User: The target is a death-on-curing family toxin from a type II toxin-antitoxin system in Phycisphaerae: MPEIVFLSPEDVIQIHRDQIEKYGGSPEVRDSGLLASAISTPESSFQGEYLHPSLPAMGAAYMFHLIQNHPFIDGNKRTGSMCALIFLNQNWAHLQVTVDQLGEMAFGIARSDLSKDQVIEIFEQHVEPYDSSDD
The starting minibinder is: DEDDEDEEEEILEFLIEIAEALKHYLERAIERVEKRLDSSGDEDRDRLRKLIENLERGARNLIDELEDAIERFQ

The two are predicted to dock like this:
């Protein structure tokens, strides 16, 4: 069984810092509990089974929860989107969407126009795995 | 109205930042795979080459779309 590489809290904080340093905004965490929850949810399990049982679902969970939980003062949409893309790439997959689809997801999540199940469905339809070299 | 204009500017910032972050990540990902190519046998080399092509294709397509969108707003 391939081992999934999840993002650490340090990874997420660095991704957020990069967004803020380049484009401005507050670097502050608004709610550290909601941040920790968003980071841990994609890897959460019950009785030895992931609650998000596929890479697309895990990627969608990063994007959804980092945006919806609003854990940072600024940069939640950008950070959530980048975390999902980086997570997928670290696990030899990529999200094949148009720029319109990416923007509509990020802003739709922020406005509560998209449910988590809807975001998962988009990821399931558009994530393309690479051929992993690890068996 | 002014809310619409703010949202469009925020979308532009979002696209720019994603494109630059993906470029950096792609460079790091390629370097990591190339190090494995240096130590690989013939069959592993072919598999790793395909993985590089897939990484380049996925990241490049998204970056190209983002750059095209940015040009349309300029």
């Amino acid at each position: 069984m391939p081992e999934i590489v999840f993002l650490s809290p340090e990874d997420v904080i660095q991704i957020h810092r990069d967004q803020i340093e380049k484009y401005g905004g507050s670097p502050e965490v608004r709610d550290s509990g909601l941040l920790a929850s968003a980071i841990s949810t994609p890897e959460s399990s019950f009785q030895g089974e992931y609650l998000h049982p596929s890479l697309p679902a895990m990627g969608a969970a990063y994007m959804f929860h980092l945006i919806q939980n609003h854990p940072f003062i600024d940069g939640n949409k950008r950070t959530g989107s980048m975390c999902a893309l980086i997570f997928l790439n670290q696990n030899w997959a990529h999200l094949q969407v148009t720029v319109d689809q990416l923007g509509e997801m990020a802003f739709g999540i922020a406005r509560s126009d998209l449910s988590k199940d809807q975001v998962i469905e988009i990821f399931e339809q558009h994530v393309e795995p690479y051929d992993s070299s690890d068996d | 109205d002014e809310d619409d204009e703010d949202e469009e500017e925020e979308i532009l910032e979002f696209l720019i930042e994603i494109a630059e972050a993906l470029k950096h990540y792609l460079e790091r990902a390629i370097e990591r795979v190339e190090k494995r190519l240096d130590s690989s046998g013939d069959e592993d080399r072919d598999r790793l080459r395909k993985l590089i092509e897939n990484l380049e294709r996925g990241a490049r397509n998204l970056i190209d779309e983002l750059e095209d969108a940015i040009e349309r707003f300029q």
How does it sit?

Reply: It lays two helices against the target. On the first, I11 meets target F107, F14 lies against target K77, R78 and A106, and E17 forms a salt bridge with target R78. Further along, I18 and Y25 touch target M82 and I86, respectively. The second helix reaches target W92, Y130, T98 and V99. The structures are computed, not measured, and every effect comes from comparing predicted interfaces.

User: The first mutant has A to L at position 29, where the alanine makes no consistent target contact. What happens?

Reply: The replacement is predicted to be tolerated, with no real change. Leucine finds no lasting partner either, so the starting design stays.

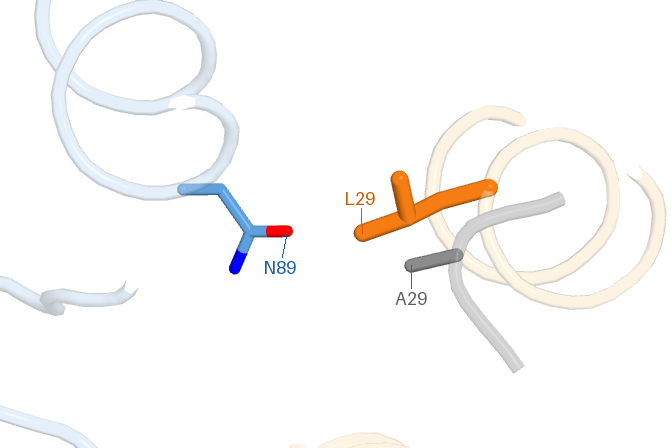
A to L at position 29 near target N89, with the old side chain gray, the new one orange and target residues blue. Dashes in these pictures mark polar contacts in a single prediction; the discussion ignores those that don't recur across predictions.

User: What about Y to R at position 25? The tyrosine rests on target I86.

Reply: That is predicted to be damaging, and the mutant has no reliable pose. A flexible, charged chain is probably a poor substitute for a ring against hydrophobic isoleucine.

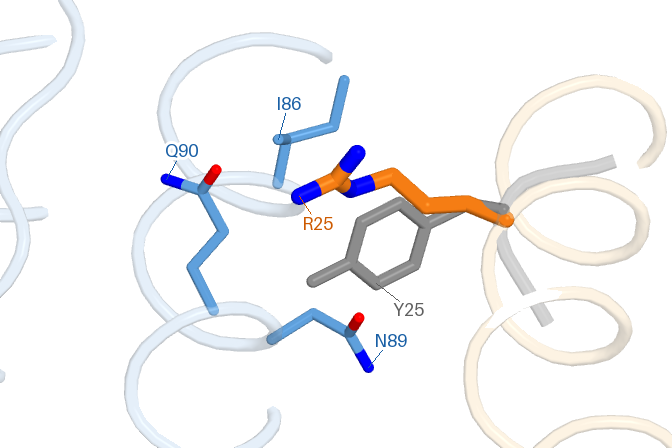
Y to R at position 25, with target I86, N89 and Q90.

User: And R to N at position 47, where the arginine only grazes target D131?

Reply: The predicted effect is neutral, and the replacement is not kept. Asparagine just brushes target W92, apparently exchanging one marginal contact for another.

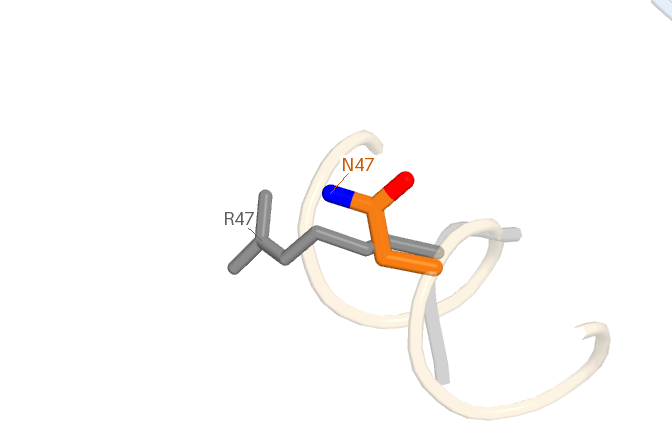
R to N at position 47, with the old binder laid onto the new pose and no target residue close enough to draw.

User: Now take L to F at position 22 with E to Q at position 65. The leucine skims target M82; the glutamate touches target T98 and V99, hydrogen bonding to the latter's backbone.

Reply: The pair is predicted to be advantageous, making this the best design so far. Binder F22 settles against target M82 and L85, while Q65 keeps the glutamate's contacts. The ring may fill hydrophobic space better, and losing a charge near target D100 may help, but their shares cannot be separated.

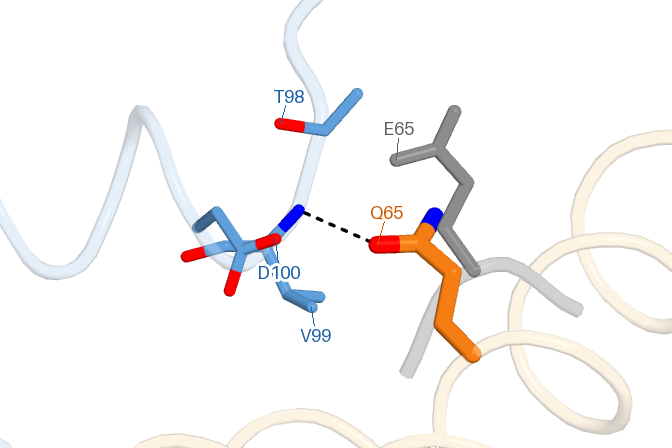
E to Q at position 65, with target T98, V99 and D100.

User: How does E to M at position 17 fare? The glutamate lies against target Y23 and R78, with a backbone hydrogen bond to the first and a salt bridge to the second.

Reply: In this design it is predicted to be damaging. Methionine still touches both, and binder V33 gains contact with target W92, but the polar bonds disappear, which may be the cost here.

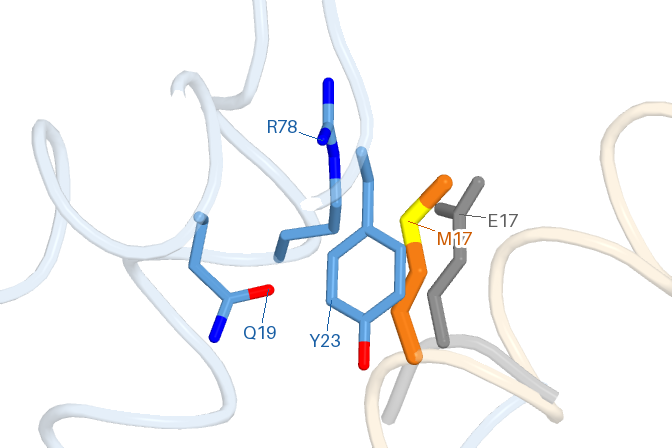
E to M at position 17, with target Q19, Y23 and R78.

User: Consider Y to M at position 25 and Q to M at position 65. The tyrosine touches target I86 and N89; the glutamine touches target T98 and bonds to the V99 backbone.

Reply: Together they are predicted to be severely damaging, leaving no dependable pose. Losing the ring or the polar amide could each contribute.

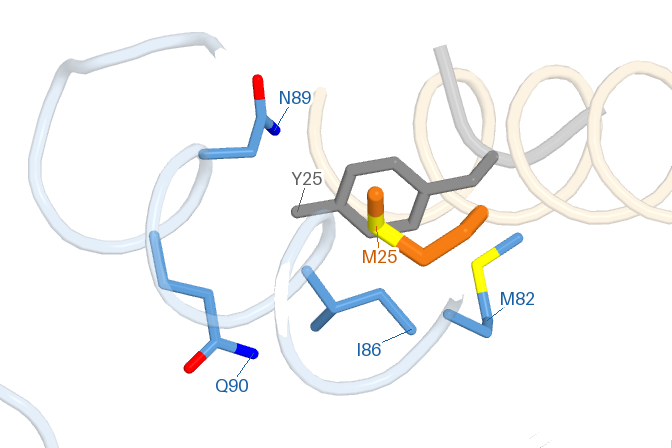
Y to M at position 25, with target M82, I86, N89 and Q90.

User: What of F to L at position 14 with E to K at position 17? The phenylalanine nestles among target K77, R78, G103, A106 and F107, and the glutamate pairs with R78.

Reply: This mutant is predicted to be damaging, and its placement is uncertain. Leucine may underfill the site, and lysine may repel the target's arginine; either could be responsible.

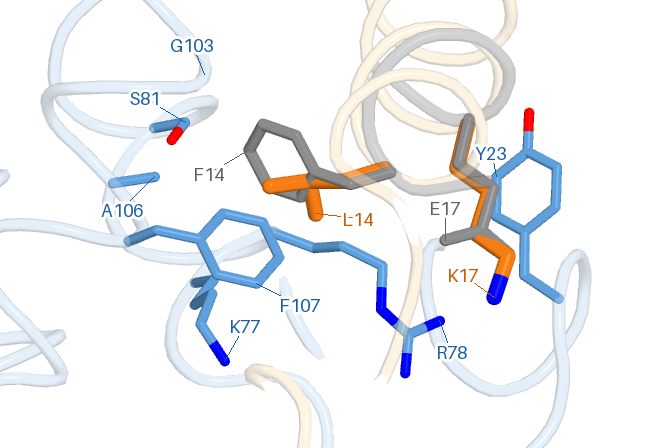
F to L at position 14 and E to K at position 17, with target Y23, K77, R78, A106 and F107.

User: And A to L at position 69? The alanine has no regular contact with the target.

Reply: It is predicted to be highly advantageous and joins the best design so far. Leucine only brushes target V99, but binder I18 gains target L102 and binder A19 gains V99. So light a touch hardly explains the gain; the leucine may help seat both helices.

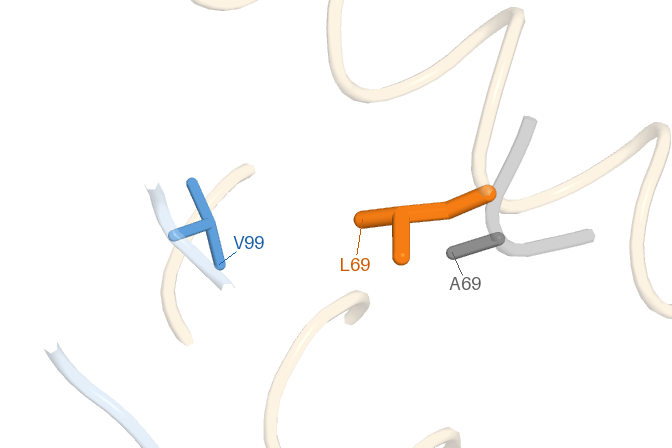
A to L at position 69, with target V99.

User: What does L to F at position 26 do? The leucine just reaches target N89.

Reply: The prediction is that it is very damaging. The ring merely grazes target N89 and Y130, and binder A19 loses target V99. Its bulk may shift the binder, though the contacts explain little.

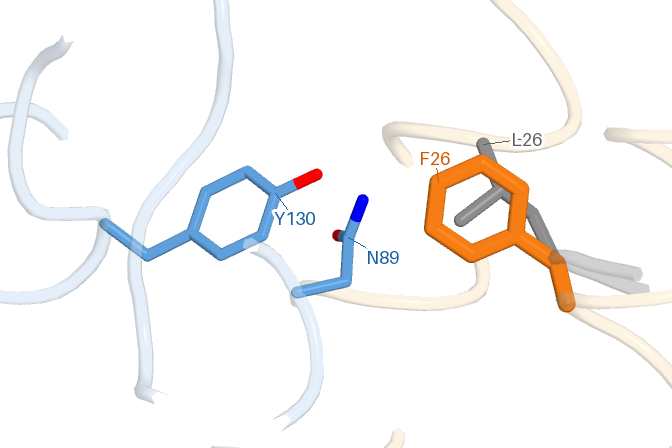
L to F at position 26, with target N89 and Y130.

User: What about E to M at position 17 in the design carrying L69? The glutamate still bonds to target Y23 and R78.

Reply: Here it is predicted to be tolerated, without gain, so glutamate stays. Methionine lies against both residues, and binder R47 loses contact with target W92. Perhaps the salt bridge matters less once the rest fits better.

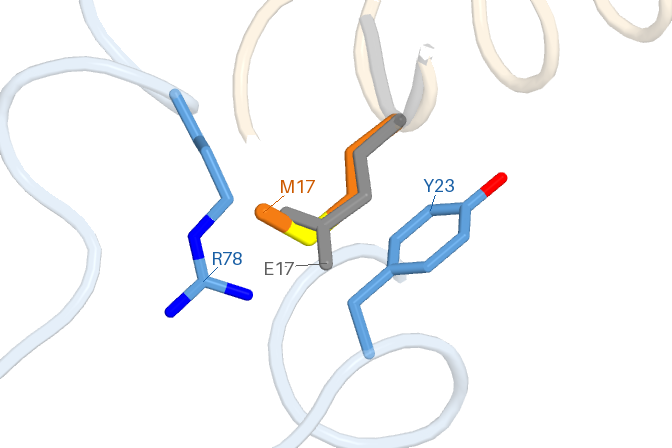
E to M at position 17, with target Y23 and R78.

User: Suppose we have Y to F at position 25, where the tyrosine meets target I86 and N89.

Reply: That is predicted to make little difference, and tyrosine remains. Phenylalanine keeps both contacts, suggesting that the ring matters more than the hydroxyl.

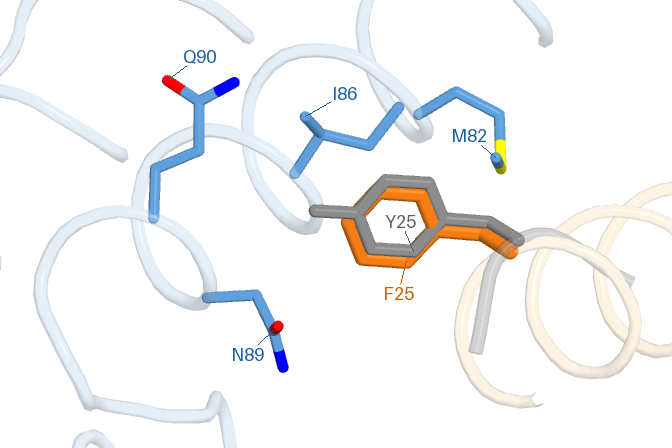
Y to F at position 25, with target M82, I86, N89 and Q90.

User: How about F to N at position 14 with L to D at position 69? The ring sits between target R78 and F107, and the leucine skims target V99.

Reply: The combination is predicted to be very damaging, with no trustworthy pose. Both replacements put polar groups where hydrophobic ones were, so either may undermine the fit.

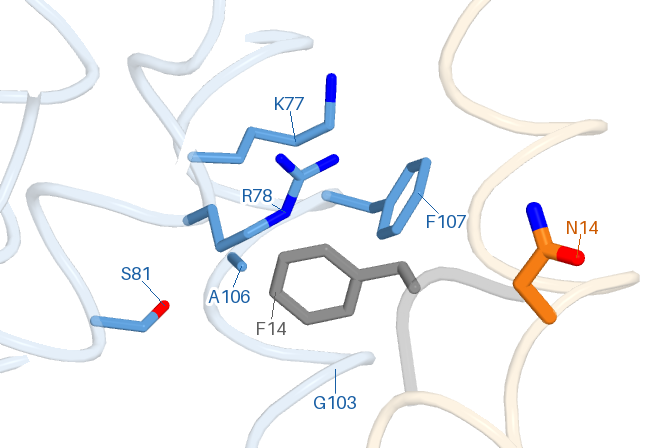
F to N at position 14, laid onto the earlier design's pose, with target K77, R78, A106 and F107.

User: And L to Y at position 55, whose leucine leans on target Y130?

Reply: Tyrosine is predicted to be strongly damaging. It keeps target Y130 and adds N89, but binder I18 loses target S81 and L102, and binder A19 loses target V99. The larger side chain may lever the first helix out of place.

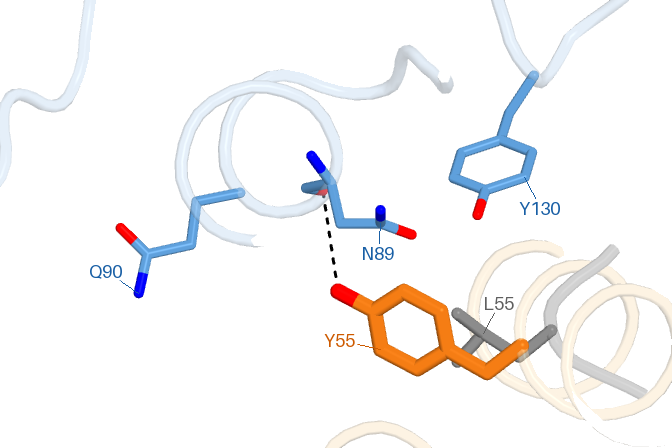
L to Y at position 55, with target N89, Q90 and Y130.

User: What follows from Y to S at position 25, replacing the ring against target I86 and N89?

Reply: It is predicted to be severely damaging, and no clear pose emerges. Serine is probably too small to cover that surface, consistent with a need for an aromatic ring.

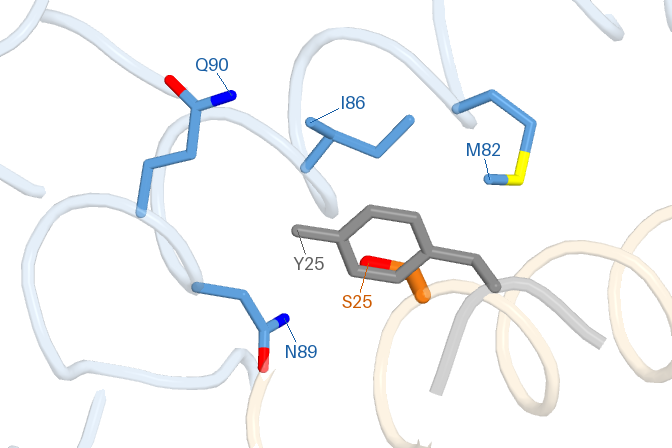
Y to S at position 25, with target M82, I86, N89 and Q90.

User: Take F to E at position 14 and N to W at position 54. The phenylalanine contacts the target's K77, R78, G103, A106 and F107; the asparagine touches its Y130.

Reply: These are predicted to be highly damaging, and the binder cannot be placed reliably. Glutamate may be too polar for the ring's site despite the nearby positive charges, or tryptophan may crowd target Y130.

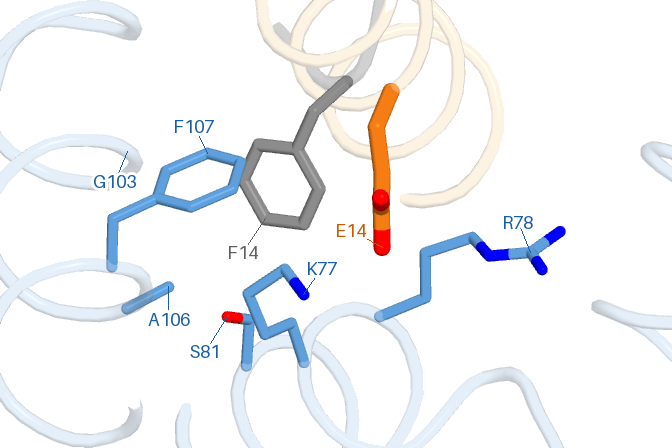
F to E at position 14, with target K77, R78, A106 and F107.

User: What about F to Y at position 14 with I to M at position 18? The ring occupies that same site, and the isoleucine touches target R78, S81, M82 and L102.

Reply: The pair is predicted to be very damaging. Tyrosine keeps the ring's contacts and adds a hydrogen bond to target S81, but methionine misses target L102, and binder A19 loses target V99. Either replacement may disturb a snug fit.

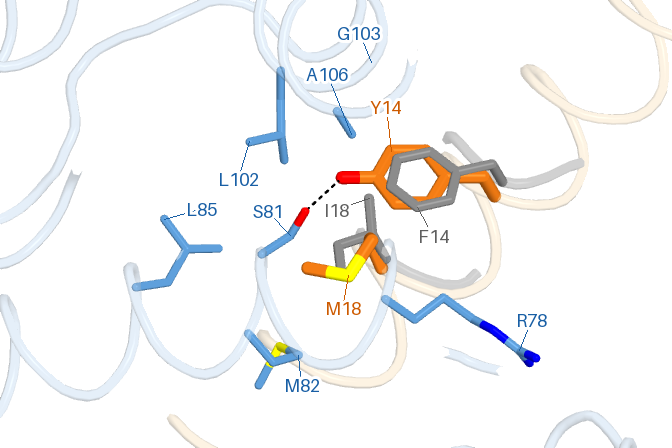
F to Y at position 14 and I to M at position 18, with target R78, S81, M82 and L102.

User: And I to L at position 11 with Y to R at position 25? The isoleucine meets target F107, and the tyrosine target I86 and N89.

Reply: This mutant is predicted to be strongly damaging, with no settled pose. The arginine was unfavorable alone in the starting design, so it may explain much of this; the leucine's effect is unknown.

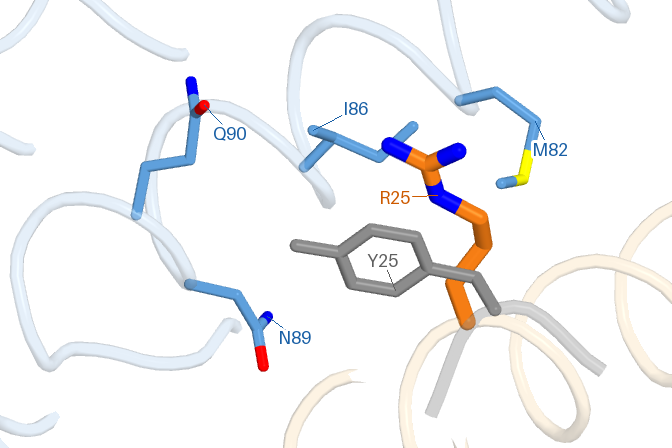
Y to R at position 25, with target M82, I86, N89 and Q90.

User: Consider L to M at position 15 and F to T at position 22. The leucine touches target V99 and D100, and the ring target M82 and L85.

Reply: Jointly they are predicted to be severely damaging. Methionine keeps the leucine's contacts, but threonine retains only target L85, and binder N54 loses target Y130. The missing ring is a plausible cause, though it is not isolated.

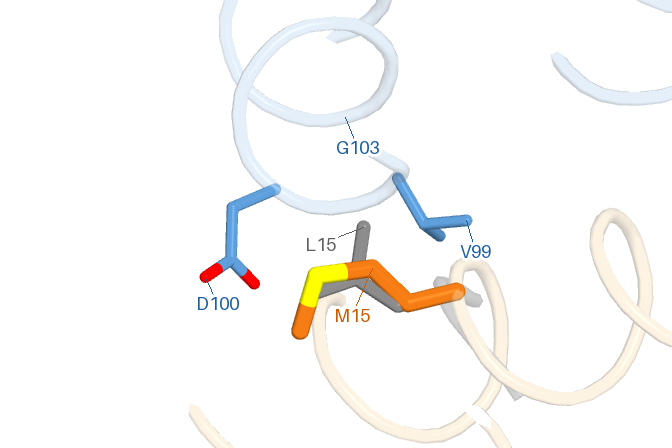
L to M at position 15, with target V99, D100 and G103.

User: What does V to L at position 33 do? The valine currently has no persistent target contact.

Reply: It is predicted to be advantageous and is kept. Leucine reaches target W92, binder R47 loses that contact, and binder K50 gains a salt bridge with target D134. The longer hydrophobic chain probably covers the tryptophan better.

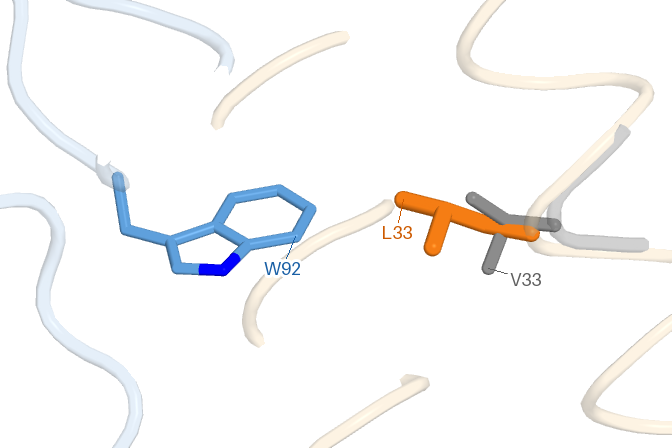
V to L at position 33, with target W92.

User: Which design is best overall?

Reply: The one carrying F22, L33, Q65 and L69: DEDDEDEEEEILEFLIEIAEAFKHYLERAIERLEKRLDSSGDEDRDRLRKLIENLERGARNLIDQLEDLIERFQ
Its interface is confidently modelled and predicted to be far better than the starting one.

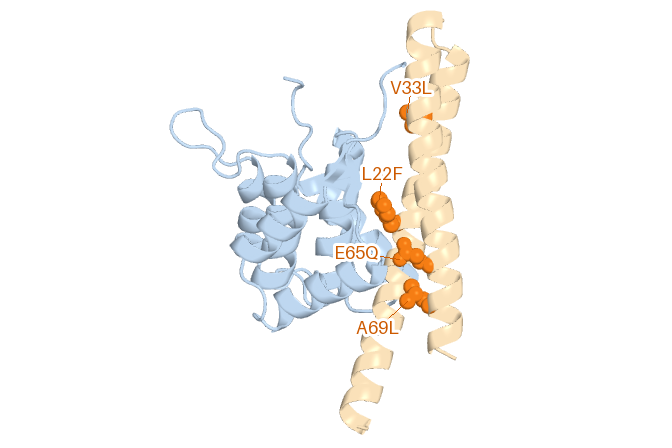
The final complex, with the target pale blue, the binder pale orange and the side chains that differ from the start as orange spheres.

User: So what does this target want from a binder?

Reply: The predictions favor a hydrophobic face with carefully sized side chains. On the binder's first helix, that means F14 between target R78 and F107, I18 against target M82 and L102, F22 against target M82 and L85, and tyrosine or phenylalanine at position 25 against target I86. The evidence for positions 14, 18 and 22 comes only from paired replacements. Leucines suit binder positions 33 and 69, beside target W92 and V99.

Polar contacts accompany this face: binder Q65 with the target's V99 backbone, and binder E17 with target R78, although that salt bridge is dispensable in one design. The predictions disfavor small or charged residues at binder position 25 and aromatic bulk at 26 or 55, where an added contact comes with losses elsewhere.